User: The target is Structural protein 5: MKLKKQIELLNNMLKTHDEKVDEHFPTDEKQVPAYAKAQYMDLFGILQDVAEAFETVSPFSKASKKALVIFVTNINEHSEMVDEIMEDTDYENWTKEQDEHYTGVFYYDLHKTVEETIEEMKEV

The starting design is a 63-residue minibinder: MTQEELTKEPKEILKKLKKYIKAMKEVMENGSSKKAEKKVDKAMKELREFSIKSYEELLKEEQ

Computed backbone of the complex, before any changes:
């Protein structure tokens, strides 16, 4: 597996994130949308760490470049989904509940995007 | 071809990704504004355009 070290770093970062999410998960279900919105920001910290890991582990190799392109392509697909939903739902006029709901959906989609990136990196 | 030329594309991808990440974090931390949203839109457009080119080059190399 050409990207074993990059895959391990990303899996460990995501696992650590998921453990913290579970540990601090709100007991009041009304707080879940706001919590998911907050976790969306935390996932961007993971994305930053992944980008830096690509430079550190195997910078600028053909395999590392391919993995980075896969990662960025998947992030672009996430971003396009976010833009489409924001435009379709008139995001400038979102209520607080809509903001928390849609941003929570974005969180779960970004989390899935990271998982899919890991699976694709295994195929490199 | 020099090492600098070979590493230019990965460095540009990482730069644009970091810019997008920073712009999104700013919106989520400080709230939405027209200026902040323009930064996100610009960063996302640049990342998308560059990654499409990079993906097309990757496909050509595999043929």

Where does it sit?

Model: Its two helices lie against a mostly helical target surface, including Tyr40 to Glu55, the Phe60 loop, and Lys62 to Asp83. All structures and outcomes here are computed predictions, unconfirmed by experiment.

User: What does mutating binder isoleucine 13 to alanine do?

Model: Predicted binding is weaker. Ile13, on the first helix, rests against target Leu68 and Val72, while the mutant has no reliable placement. Alanine is probably too short to cover that hydrophobic patch. The starting design remains the baseline, the best so far, on which each mutant is built.

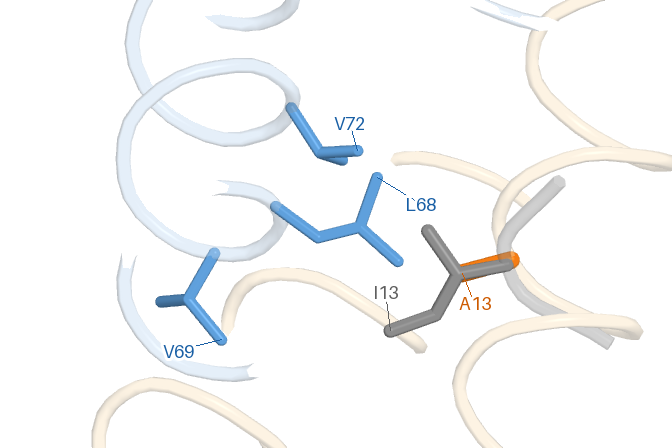
Isoleucine 13 to alanine near target Leu68 and Val72, with the old side chain gray, the new one orange and target residues blue. Here and below, any dashes link polar atoms that lie close in one sampled model; the description keeps to bonds found in a majority of the models.

User: How about isoleucine 13 to tryptophan, methionine 28 to tryptophan and methionine 44 to histidine?

Model: That mutant is inferior by the score. In the baseline, Met28 touches target Tyr40, Met41 and Phe44, and Met44 touches target Ser79 and Asp83. Three rigid rings may crowd the interface, but no dependable complex emerges, and no single mutation can be blamed.

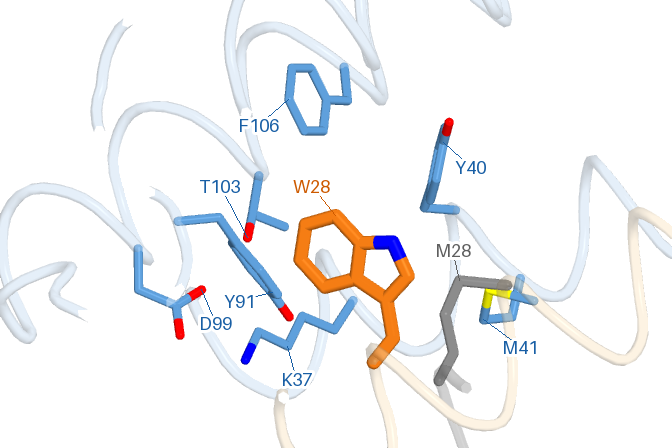
Methionine 28 to tryptophan, with target Tyr40, Met41 and Tyr91.

User: And methionine 28 to arginine alone?

Model: Predicted binding is about the same, so methionine stays. Arginine keeps contact with target Met41 but leaves Tyr40 and Phe44. Its long carbon stem may partly substitute for methionine.

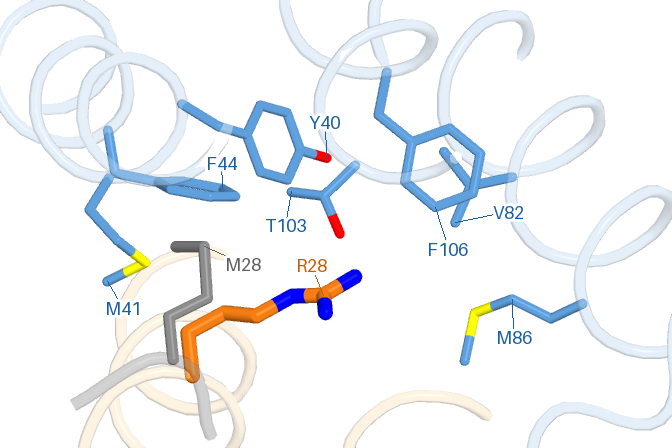
Methionine 28 to arginine, with target Tyr40, Met41 and Phe44.

User: What about glutamate 9 to serine, isoleucine 21 to threonine and arginine 48 to lysine?

Model: Together they give weaker predicted binding. Binder Glu9 and Arg48 form salt bridges with target Lys65 and Glu80 respectively, and Ile21 lies against target Phe44, Leu47 and Gln48. Losing a charge or some hydrophobic surface could matter, but the mutant's placement is too uncertain to tell.

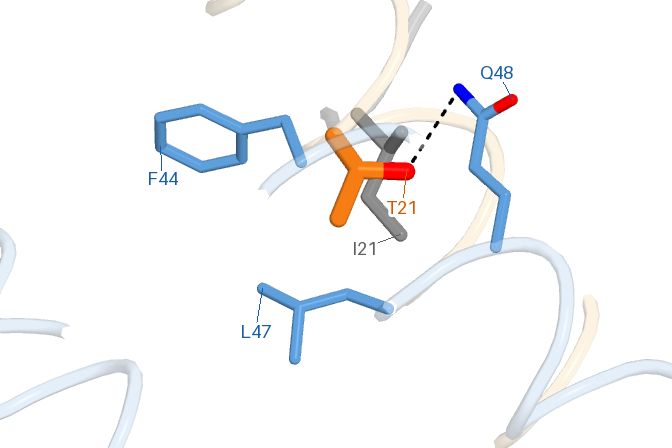
Isoleucine 21 to threonine, with target Phe44, Leu47 and Gln48.

User: What happens with threonine 7 to aspartate?

Model: Predicted binding is stronger, and Asp7 joins the baseline. Threonine simply leans on target Phe60, whereas aspartate hydrogen-bonds to its backbone. A carboxylate is a good acceptor and may anchor the start of the first helix to this loop.

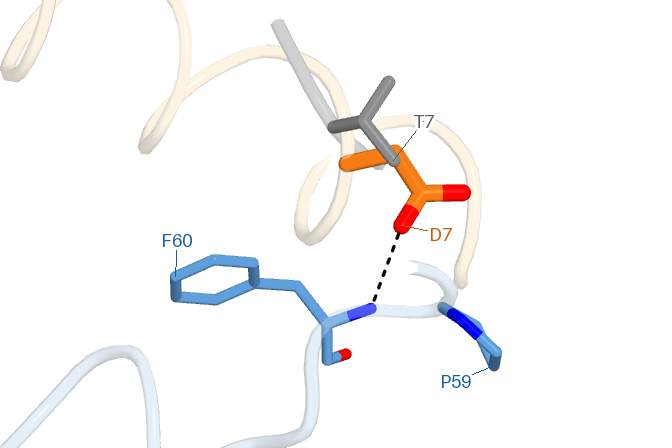
Threonine 7 to aspartate, with target Pro59 and Phe60.

User: And isoleucine 21 to leucine?

Model: By the score it is inferior, so isoleucine stays. Both side chains meet target Phe44, Leu47 and Gln48, so local contacts don't explain this. Elsewhere, binder Leu6 and Glu29 lose touch with target Lys62 and Met41 respectively, perhaps reflecting a small shift.

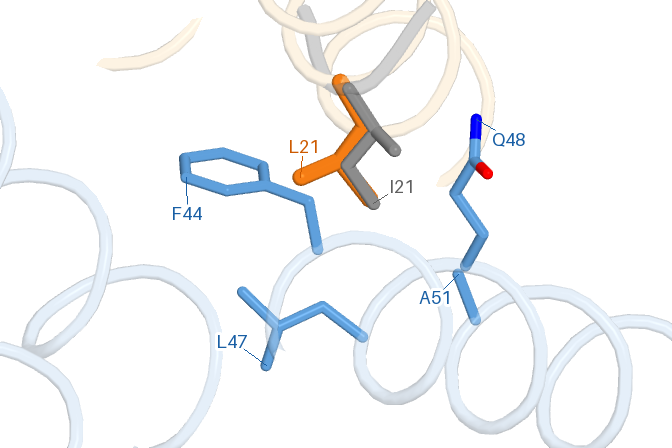
Isoleucine 21 to leucine, with target Phe44, Leu47 and Gln48.

User: What does arginine 48 to lysine do by itself?

Model: It leaves predicted binding essentially unchanged, and arginine is retained. Either residue reaches from the second helix to form a salt bridge with target Glu80, suggesting that either positive side chain will serve.

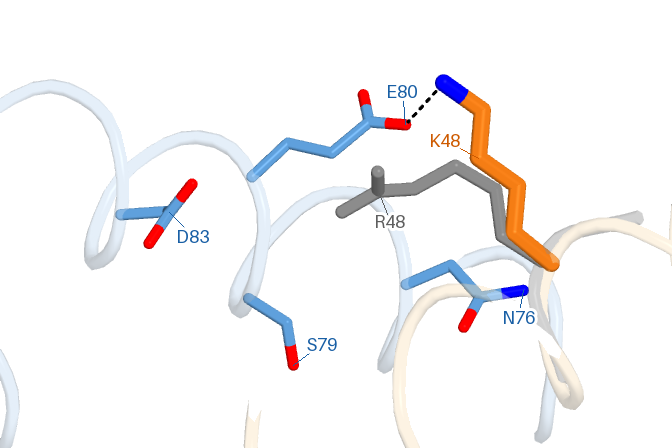
Arginine 48 to lysine, with target Asn76 and Glu80.

User: How about proline 10 to threonine, lysine 18 to tryptophan and methionine 44 to asparagine?

Model: The mutant is roughly level by the score and is not adopted. Thr10 touches target Phe60 as proline does. Trp18 trades a salt bridge with target Glu55 for packing against Gln48 and Glu52, while binder Asn44 only grazes target Asn76 and Ser79. Gains and losses may cancel.

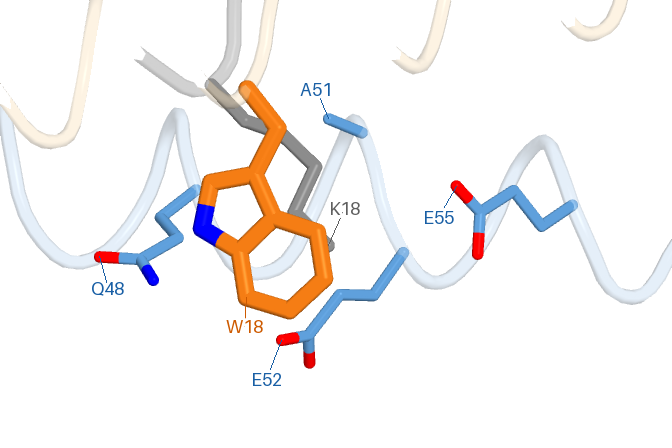
Lysine 18 to tryptophan, with target Gln48, Glu52 and Glu55.

User: And leucine 6 to isoleucine, proline 10 to glycine and methionine 44 to tyrosine?

Model: This combination is superior by the score and becomes the baseline. Position 6 exchanges target Lys62 for Phe60 and Ser61 while keeping Lys65. Binder Gly10 makes little contact, but may leave room for the target loop. Binder Tyr44 leaves target Asp83, lies against Asn76 and Ser79, and hydrogen-bonds to Glu80 and the Asn76 backbone. A ring bearing a hydroxyl plausibly suits that polar patch, though the credit cannot be divided.

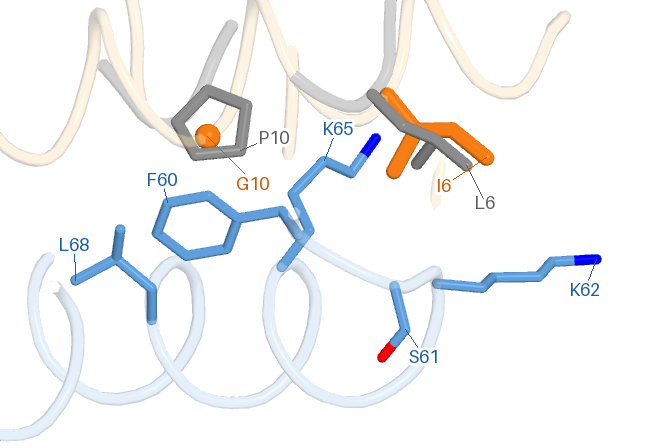
Leucine 6 to isoleucine and proline 10 to glycine, with target Phe60, Ser61 and Lys65.

User: What about leucine 14 to phenylalanine, arginine 48 to lysine and tyrosine 55 to isoleucine?

Model: Predicted binding is far weaker. Binder Leu14 nestles among target Ala51, Phe54, Glu55, Phe60 and Leu68, and binder Tyr55 covers target Val69. The mutant finds no convincing fit. Since lysine 48 is tolerated alone, an overfilled pocket or the loss of Tyr55 seems the likelier cause.

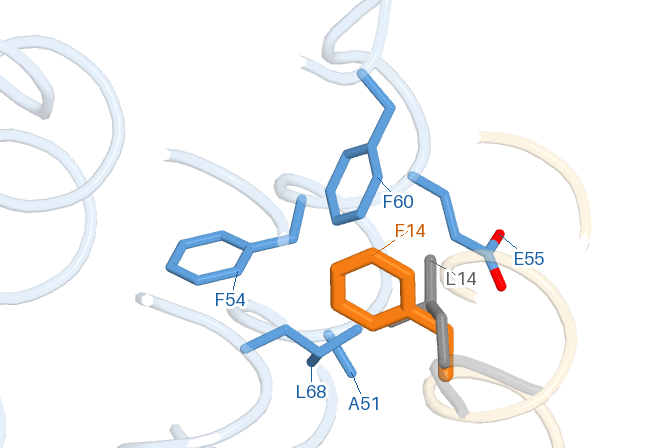
Leucine 14 to phenylalanine, with target Phe54, Phe60 and Leu68.

User: And methionine 1 to phenylalanine, leucine 14 to phenylalanine and isoleucine 21 to serine?

Model: It is far inferior by the score, with no trustworthy arrangement of the chains. Met1 scarcely reaches the target, but Ile21 covers target Leu47 and Gln48, which small, polar serine would do poorly. Both steep drops share Phe14, making it a suspect, though neither isolates it.

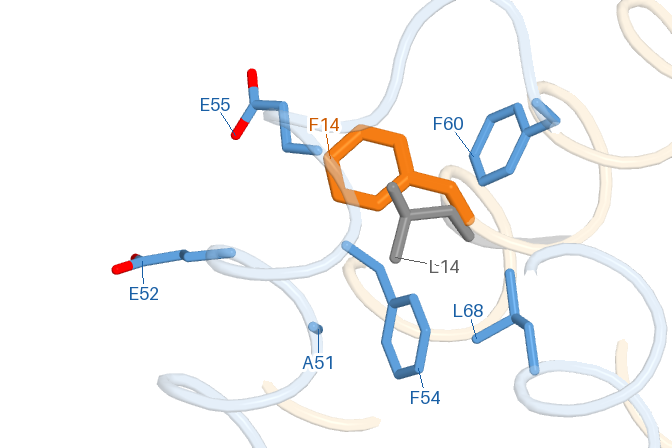
Leucine 14 to phenylalanine, with target Ala51, Phe54 and Glu55.

User: What does isoleucine 13 to leucine do?

Model: It gives stronger predicted binding and is carried forward. In this baseline isoleucine touches only target Leu68, while leucine reaches Leu68, Val69 and Val72. Branching farther from the backbone seems to spread it over the patch, consistent with alanine falling short. Binder Glu57 also gains a salt bridge with target Lys65.

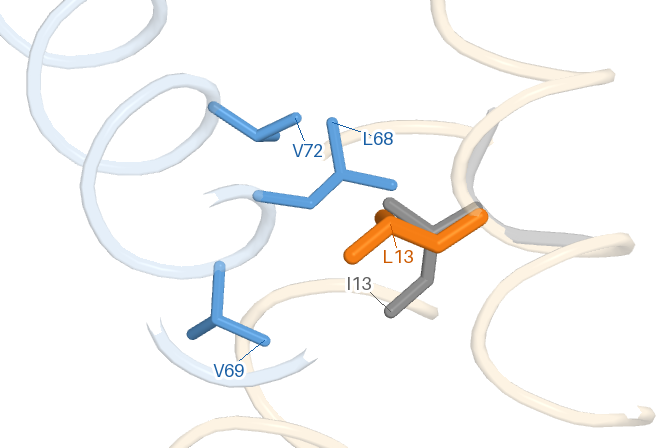
Isoleucine 13 to leucine, with target Leu68, Val69 and Val72.

User: And leucine 17 to aspartate?

Model: Predicted binding is weaker, so leucine stays. It contacts target Ala51, Phe71 and Val72. Aspartate loses Ala51 and puts a charge against the other two, probably shedding water without gaining a polar partner.

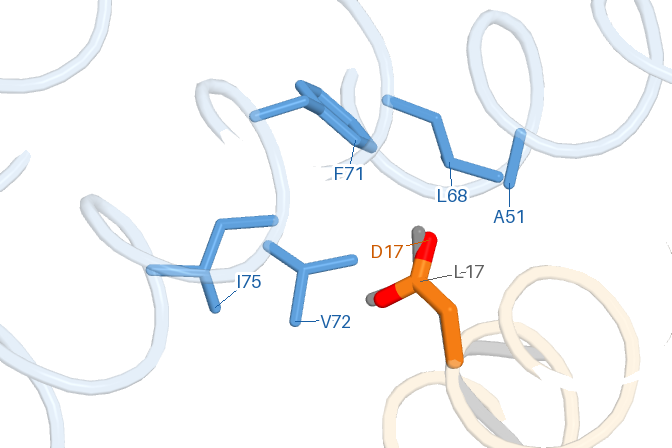
Leucine 17 to aspartate, with target Ala51, Phe71 and Val72.

User: How about leucine 13 to isoleucine, tyrosine 44 to methionine and leucine 58 to glutamine?

Model: The result is inferior by the score. Ile13 loses target Val69, Met44 keeps target Ser79 but lacks tyrosine's hydrogen bonds, and Gln58 merely brushes target Lys66 and Val69, where leucine sits closely. Any of these losses could contribute.

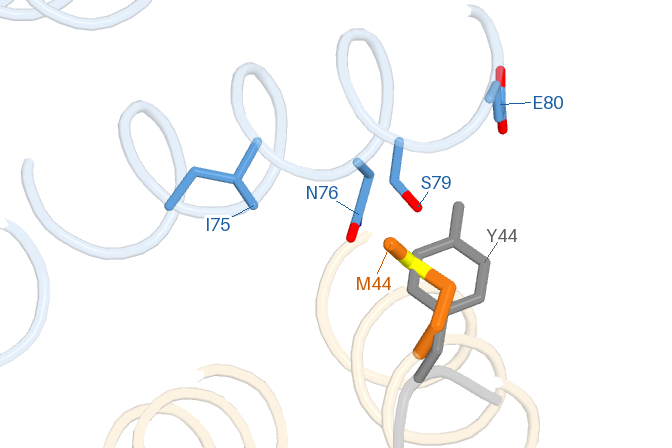
Tyrosine 44 to methionine, with target Asn76, Ser79 and Glu80.

User: What about glutamate 9 to threonine, methionine 28 to leucine and serine 51 to glycine?

Model: Predicted binding is stronger, and all three enter the baseline. Thr9 replaces the salt bridge to target Lys65 with a hydrogen bond, and Leu28 keeps target Tyr40, Met41 and Phe44. Gly51 gives up serine's hydrogen bond to target Asn76, while the backbone of binder Leu47 gains one, perhaps through a closer approach. Tyr44 loses its hydrogen bonds, however, so the contacts don't clearly explain the gain.

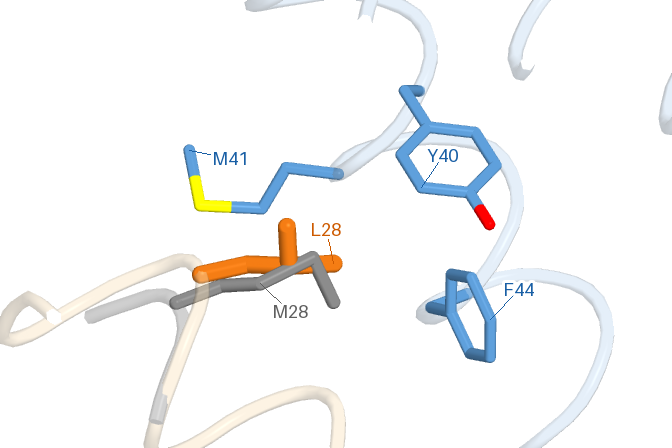
Methionine 28 to leucine, with target Tyr40, Met41 and Phe44.

User: And lysine 11 to tryptophan, lysine 18 to tyrosine and leucine 28 to valine?

Model: Here predicted binding is much weaker, and the baseline stands. Lys11 hydrogen-bonds to target Ser58 and lies along Phe60, while binder Lys18 pairs with target Glu55. The aromatics remove both charges, and valine shortens the reach toward target Phe44. These causes remain guesses, as the mutant cannot be placed with confidence.

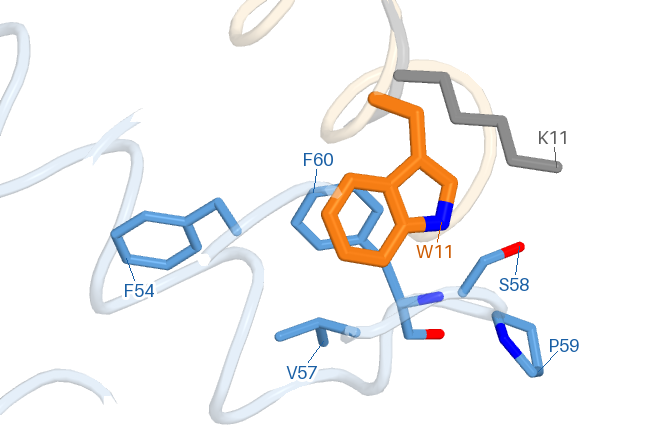
Lysine 11 to tryptophan, overlaid on the earlier design's pose, with target Ser58 and Phe60.

User: Which design is best overall?

Model: The one carrying Ile6, Asp7, Thr9, Gly10, Leu13, Leu28, Tyr44 and Gly51: MTQEEIDKTGKELLKKLKKYIKAMKEVLENGSSKKAEKKVDKAYKELREFGIKSYEELLKEEQ

Its predicted binding is far stronger than the starting design's, and its interface is confidently modelled.

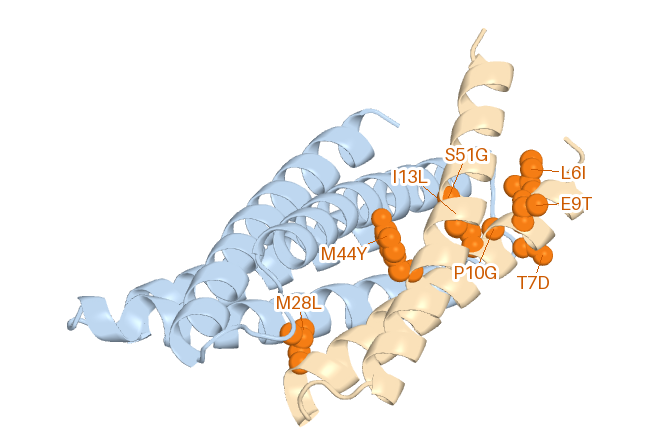
The final complex, with the target pale blue, the binder pale orange and side chains that differ from the start as orange spheres.

User: So what does this target want from a binder?

Model: The predictions favor an aliphatic stripe on the first helix: leucines at 13, 14 and 17 and isoleucine at 21, facing the target's hydrophobic surface around Leu47, Ala51, Leu68 and Val72. Binder Leu28 extends that stripe, though its position also tolerates arginine.

Around this core, they favor aspartate at binder position 7 for the target's Phe60 backbone, and accept arginine or lysine at binder position 48. The best design also keeps Lys11 and Lys18, and sets glutamates opposite target Lys65 and Lys66. Binder Ile6, Thr9, Leu28, Tyr44 and both glycines are supported only in combination.

They disfavor alanine at 13, aspartate at 17 and even leucine at 21. On the less certain evidence of combined mutations, they also argue against large rings at 11, 13 or 14 and small polar residues at 21.